User: The target is a glutaredoxin domain-containing protein from Actinomycetes bacterium.

Target sequence: MNVEIFTTPTCPYCAMVKELLDKASISYVEYNVAVDEESRQRMVQVSGQLGVPVTVFEGNIIVGFDKVAIEDAIAKKKAA

Starting minibinder: GPNSRSAARRREIEELFDALLSELGPIRQEMKEDNPDVGRLRRTVRRMLREVRRLLREGPNEELETAVDILERYLKKLDALS

Backbone model:
């Protein structure tokens, strides 16, 4: 099951989330919402947010760089 | 002419969304800190909202209407942090 992350190319907090996912060896699909209007609209629809990053763990939506929430979601994914 | 006006408006909308996408994340992160500068954050969000509303006066746009709703929610959250 793929983790999804909505980003822009120049987003520092997006890079920080990807680093946490990379360190945990979590595979993810990245959507560049700066150029992909459909992904931008989907991000807003699922999260109610326009600010990146938005990370989706099988319906668990984490807005922004929330290290505790992301690490908790990572741990839950690995235990499954 | 009208073509030139429409292209300018489209560019302004694109630039506004670029700013919203890049800046709302950091604003949200600061709101989570122990002692955020609520006054400065509120002024920034109000400036963004003013720009969205200006573009909406020039014509309807569903994404801009959604942006208004989102920015108003940010202002409510900032007011709660007072």
């Amino acid at each position: 099951m793929n983790v999804e992350i909505f980003t822009t190319p120049t987003c520092p907090y997006c890079a920080m989330v990807k680093e946490l996912l990379d360190k945990a060896s979590i595979s993810y699909v990245e959507y560049n919402v700066a150029v992909d209007e459909e992904s931008r609209q989907r991000m807003v629809q699922v999260s109610g947010q326009l600010g990146v990053p938005v990370t989706v763990f099988e319906g668990n939506i984490i807005v922004g760089f929330d290290k505790v929430a992301i690490e908790d979601a990572i741990a839950k994914k690995k235990a499954a | 002419g009208p073509n030139s006006r429409s292209a300018a408006r489209r560019r302004e909308i694109e630039e506004l969304f670029d700013a919203l996408l890049s800046e709302l994340g950091p604003i949200r992160q600061e709101m989570k800190e122990d002692n955020p500068d609520v006054g400065r954050l509120r002024r920034t969000v109000r400036r963004m909202l003013r720009e969205v509303r200006r573009l909406l006066r020039e014509g309807p746009n569903e994404e801009l209407e959604t942006a208004v709703d989102i920015l108003e929610r940010y202002l409510k959250k900032l007011d709660a942090l007072s």

All structures and binding outcomes here are predicted rather than measured. What does L21A/L71A do to the binder in the first round?

Model: The variant is far less likely to bind, by the model, so the starting design remains the running best. Binder L21, in helix 1, rests against target T8, V33, R40 and L50, while L71, in helix 3, has no consistent target contact. With both shortened, the binder cannot be placed reliably. Lost hydrophobic packing is plausible, but neither mutation can be singled out.

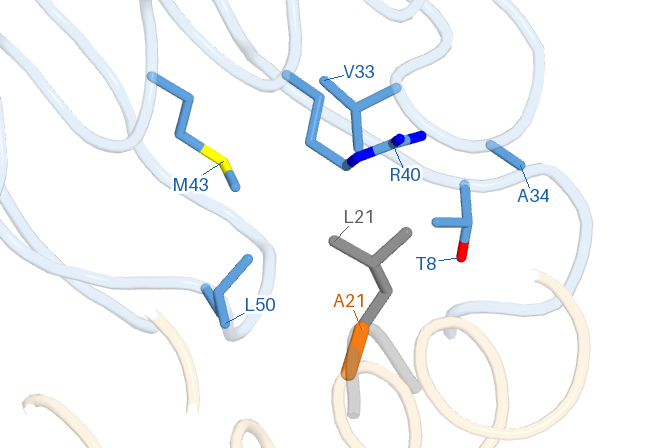
L21A overlaid on the earlier pose, with the old side chain gray, the new one orange and target residues, including T8, V33, R40 and L50, blue. The close-ups each come from a single predicted structure, whose polar contacts are dashed; the text counts only contacts that most of the models share.

User: What about L20F/P26Q?

Model: This is expected to be a weaker binder and is dropped. In helix 1, L20 grazes target L50 and G51, and P26 lies against target Y13. The variant has no dependable pose, leaving it unclear whether the bulkier ring or the loss of proline matters.

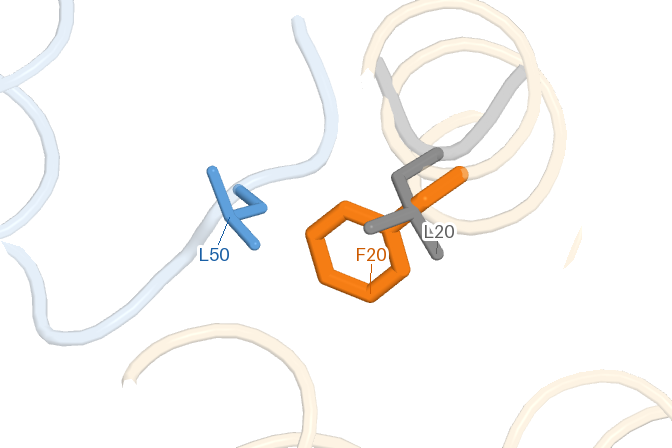
L20F overlaid on the earlier pose, beside target L50.

User: How does E14D/S22D/R28Y fare?

Model: It is more likely to bind, by the model, and becomes the running best. All three sit in helix 1. R28 hydrogen-bonds to target Q49 and the G51 backbone; Y28 gives up those bonds but keeps contact with target V63 and adds G64, which binder Q29 now also reaches. D22 brushes target T8 and T10, while D14 makes no lasting contact. A flat ring may suit the surface around the glycine, though the gain belongs to the three together.

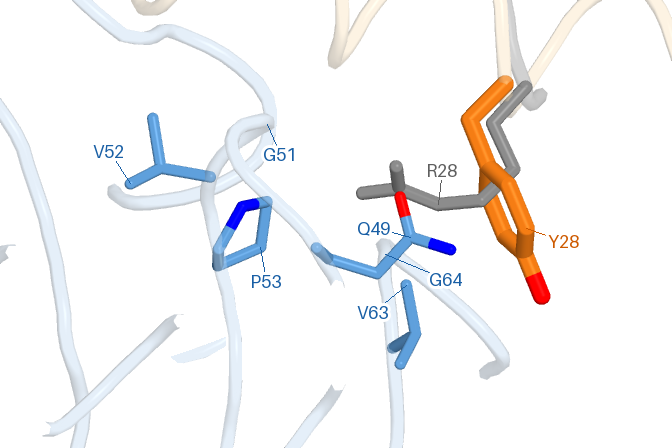
R28Y with target Q49, G51, V63 and G64.

User: And L21A by itself on that design?

Model: A stronger binder is expected, and A21 is carried forward. Leucine leans on target T8, V33 and R40, whereas alanine nestles against target V52 with a backbone-to-backbone hydrogen bond. Binder D18 and D22 settle against target A34 and T8, respectively, although binder R73 loses its bond to the target G48 backbone. The smaller side chain may let the helix sit closer. This casts suspicion on L71A in the first round, though the background differs.

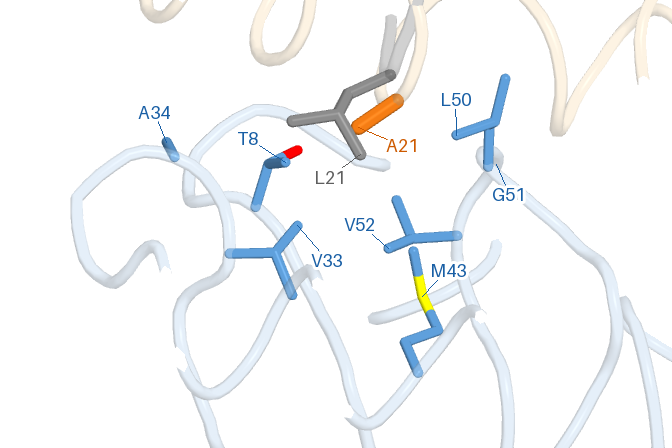
L21A with target T8, V33 and V52.

User: What happens with F17D?

Model: Binding becomes far less likely, by the model, so F17 stays. Its ring extends from helix 1 onto target R40 and L50. Aspartate might seem a partner for arginine, but no convincing complex emerges, suggesting that this spot needs nonpolar surface.

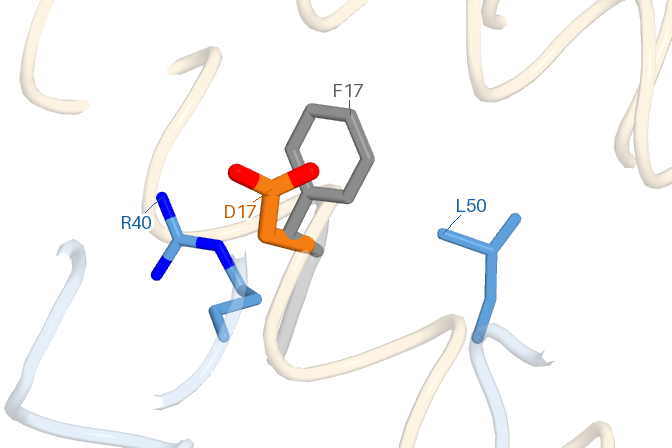
F17D overlaid on the earlier pose, with target R40 and L50.

User: What does L20M do?

Model: It is expected to make a stronger binder and joins the running best. Where leucine only skims target L50 and G51, methionine packs against L50, perhaps because its flexible, unbranched chain reaches farther. Binder P26 also gains contact with target Y13, while binder Y74 loses its packing against target Q49.

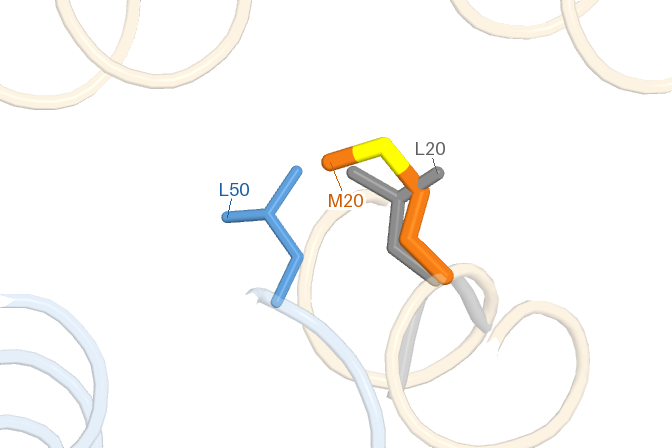
L20M beside target L50.

User: How about Y28Q?

Model: The model makes this variant less likely to bind, and Y28 is retained. Glutamine trades the ring's contact with target V63 for a hydrogen bond to target Q49. Together with the earlier arginine, this suggests that covering the valine is worth more than a polar link here.

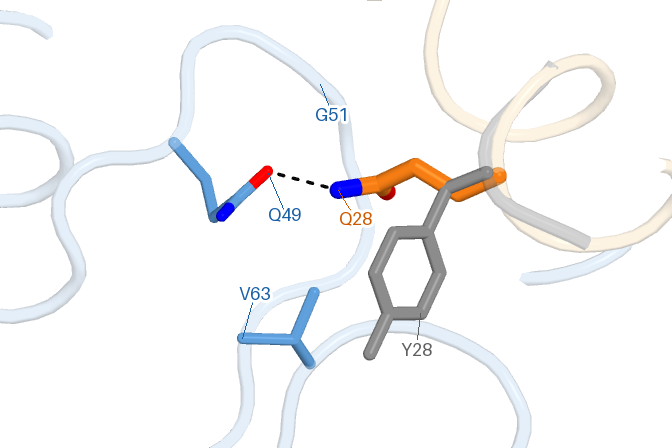
Y28Q with target Q49, G51 and V63.

User: What comes of G25W?

Model: A much weaker binder is expected, so glycine stays. G25, in helix 1, lightly touches target G51 and V52. Tryptophan reaches target Y13, V63, G64 and F65, but binder D22 and Y28 lose their packing on target T8 and V63, and binder Q29 loses its bond to the target F65 backbone. The large ring probably displaces its neighbours.

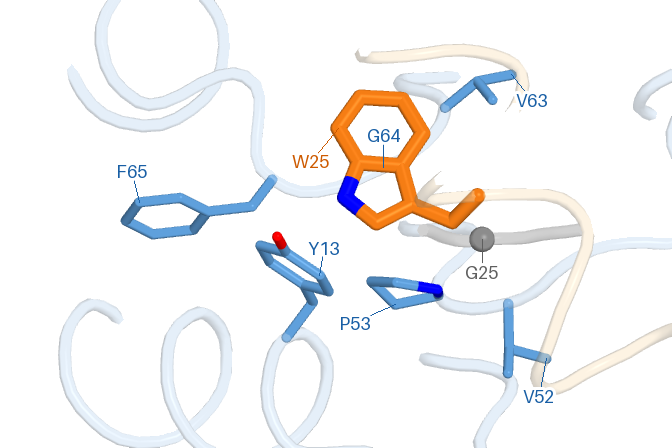
G25W with target Y13, V63, G64 and F65.

User: And R10K/D18V?

Model: This pair makes binding more likely, by the model, and both are kept. In helix 1, K10 preserves arginine's salt bridge with target E37, and V18 meets target A34 as aspartate does. Binder D22 loses a hydrogen bond to target T10. Valine seems a better match for a nonpolar alanine, but its effect is not isolated.

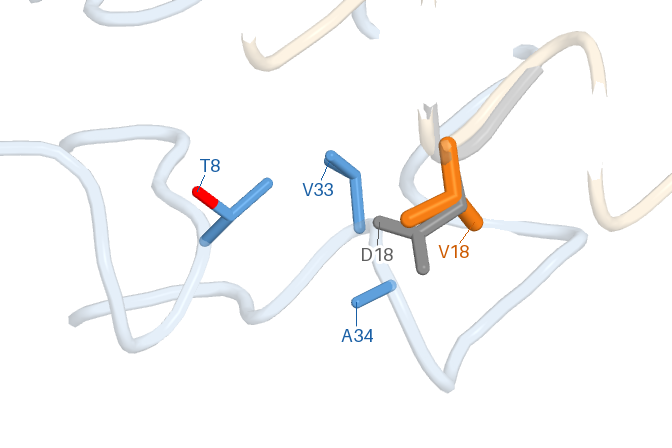
D18V with target T8, V33 and A34.

User: What does Q29N change?

Model: The variant is about as likely to bind, by the model, and Q29 stays. The shorter amide in helix 1 still touches target Y13 and F65 and bonds to the F65 backbone. Contact with target G64 is lost, while binder K32 gains a salt bridge with target D66, possibly compensating.

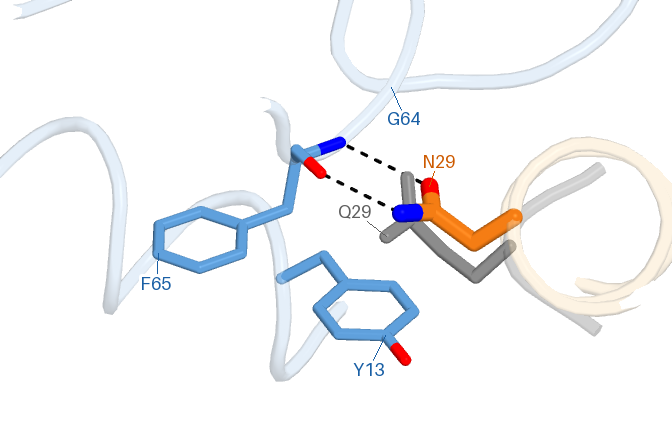
Q29N with target Y13, G64 and F65.

User: How does a round with A19S/E62R/E65D go?

Model: Expected binding is essentially unchanged, and none is adopted. Position 19 in helix 1 and positions 62 and 65 in helix 3 have no regular target contact before or after, which may explain why even a charge reversal is tolerated.

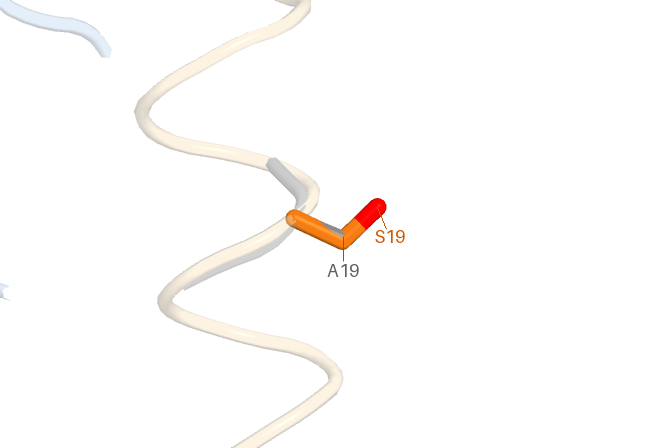
A19S, with no target residue close enough to draw.

User: What about F17L?

Model: It is expected to be a comparable binder, so the running best keeps F17. Leucine holds on to target R40, although both it and binder M20 lose contact with target L50. Set beside F17D, this suggests that hydrophobic character matters more here than aromaticity.

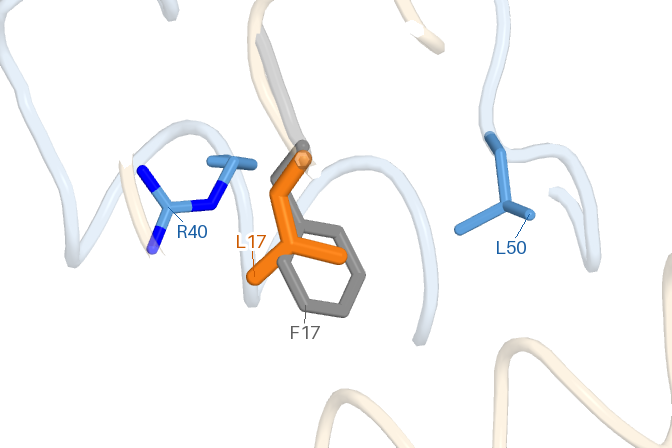
F17L with target R40 and L50.

User: And K10F?

Model: The expectation is a weaker binder, and K10 remains. Phenylalanine gives up the salt bridge with target E37 and finds no stable contact in exchange. Since arginine and lysine both form that bridge, positive charge appears to be the useful feature.

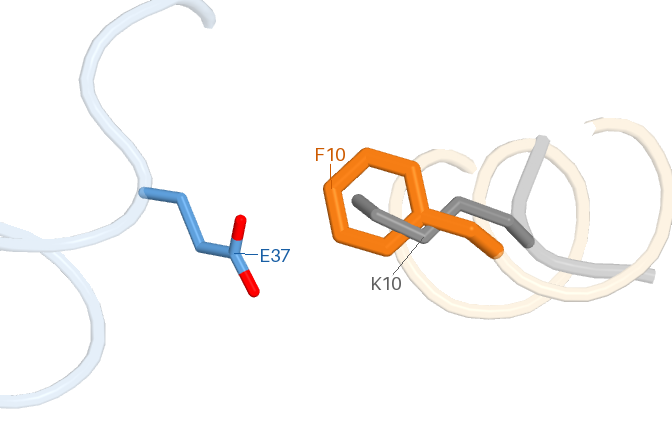
K10F beside target E37.

User: What happens with A21F/D22G/L71Y?

Model: By the model, it is far less likely to bind, and it is discarded. In the running best, A21 fits against target V52, D22 hydrogen-bonds to target T8, and L71 touches target L50. The variant has no trustworthy pose. The rings may crowd the interface, and glycine removes the bonding side chain and may loosen the helix, but these effects cannot be separated.

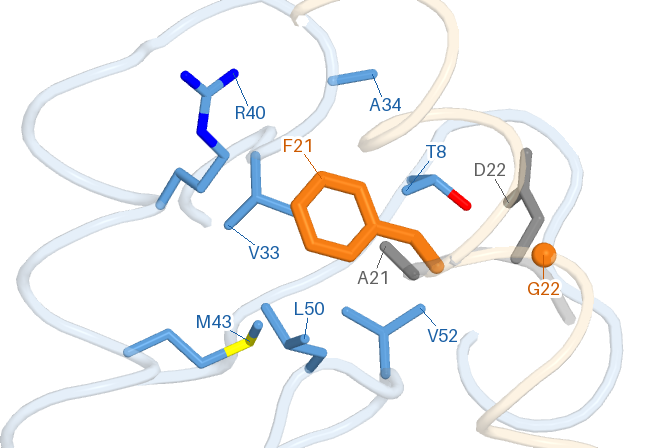
A21F and D22G with target T8, L50 and V52.

User: How does P26W/Y28M/I70Y do?

Model: It is expected to be a weaker binder and is set aside. W26 still meets target Y13, M28 lies on target G51, V52 and V63, and Y70, in helix 3, keeps target G48 and L50 while adding a hydrogen bond to Q49. However, binder F17 and M20 come off target L50, and binder E63 loses its bond to target Q41. Those losses may outweigh the gains, with no single mutation clearly responsible.

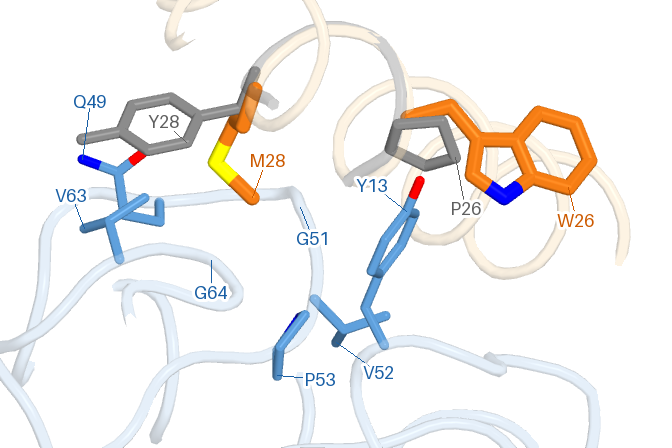
Y28M and P26W with target Y13, G51, V52 and V63.

User: What does T66A do?

Model: Binding is about equally likely, by the model, and T66 stays. This helix 3 threonine only brushes target V44, so alanine probably forfeits little by losing that touch.

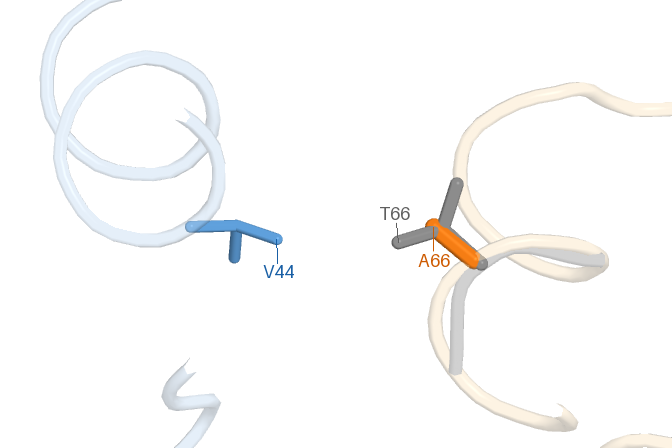
T66A beside target V44.

User: And G1S?

Model: No real change in binding is expected, and the running best stands. Neither residue engages the target from the binder's N-terminal loop.

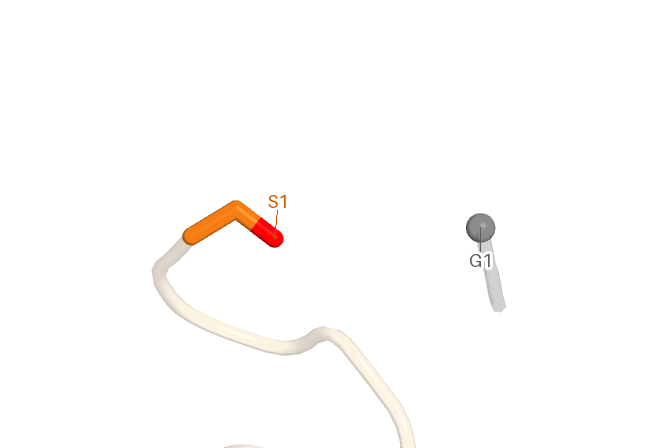
G1S, with the old binder overlaid on the new pose and no target residue nearby.

User: What about A19S alone?

Model: It is expected to be a similar binder and is not kept. Neither alanine nor serine has a steady target partner, consistent with the earlier combined round.

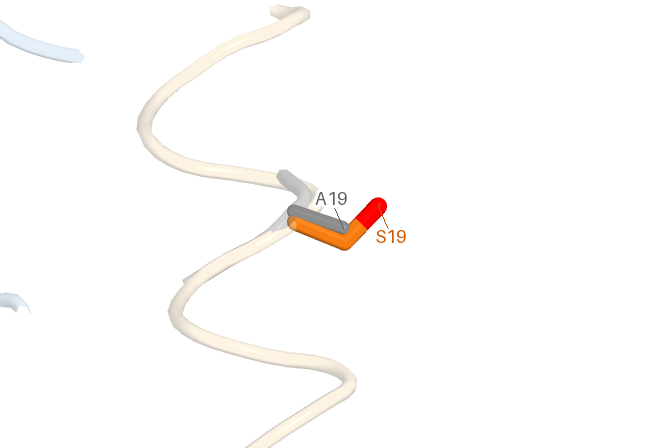
A19S, with no target residue in drawing range.

User: How does V18F/K32R fare?

Model: The model finds it about as likely to bind, so neither is taken up. F18 keeps target A34 and adds T8, while position 32, in helix 1, still only grazes target D66. Binder D22 gains a bond to target T10 as binder Y28 loses target G64. There seems to be room for a ring at 18, without evident benefit.

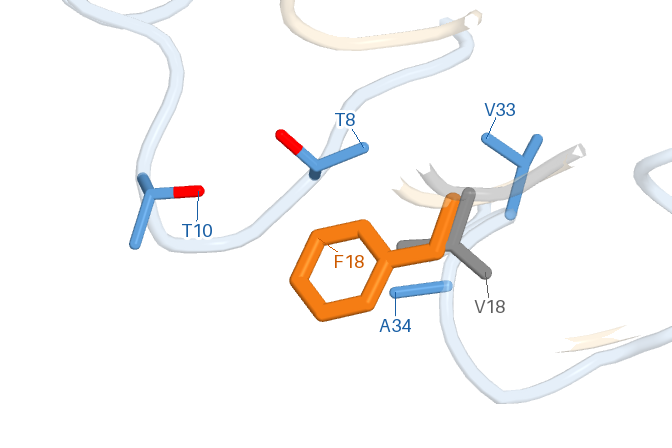
V18F with target T8, T10, V33 and A34.

User: Which design is best overall, and what does this target want?

Model: The best carries R10K/E14D/D18V/L20M/L21A/S22D/R28Y. It is expected to be a far stronger binder than the start, and its interface is predicted with confidence.

Final sequence: GPNSRSAARKREIDELFVAMADELGPIYQEMKEDNPDVGRLRRTVRRMLREVRRLLREGPNEELETAVDILERYLKKLDALS

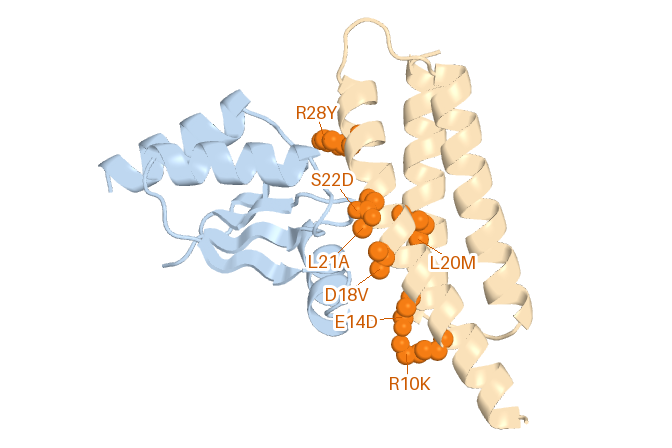
The whole final complex, with the target pale blue, the binder pale orange and side chains that differ from the start as orange spheres.

The predictions favor a hydrophobic cluster around target L50, supplied by binder F17, M20, L24, A67, I70 and L71, with leucine tolerated at 17. Near target V52 they favor small binder residues, A21 and G25. Farther along, they prefer aromatic Y28 against target V63 and G64, and accept either amide at binder position 29 for bonding to the target F65 backbone. Binder P26 covers target Y13, and binder V18 covers target A34.

Polar contacts surround this core in the model. Binder K10 pairs with target E37, and binder D14 and E63 pair with target R40, although both also lie near the like-charged E37. Binder D22, E63 and Y74 hydrogen-bond to target T8, Q41 and Q49, respectively.

The predictions argue against an acid at binder position 17, bulk at 21 or 25, glutamine at 28 and losing the positive charge at 10. They also caution against large side chains that add contacts of their own while pulling neighbours off the target.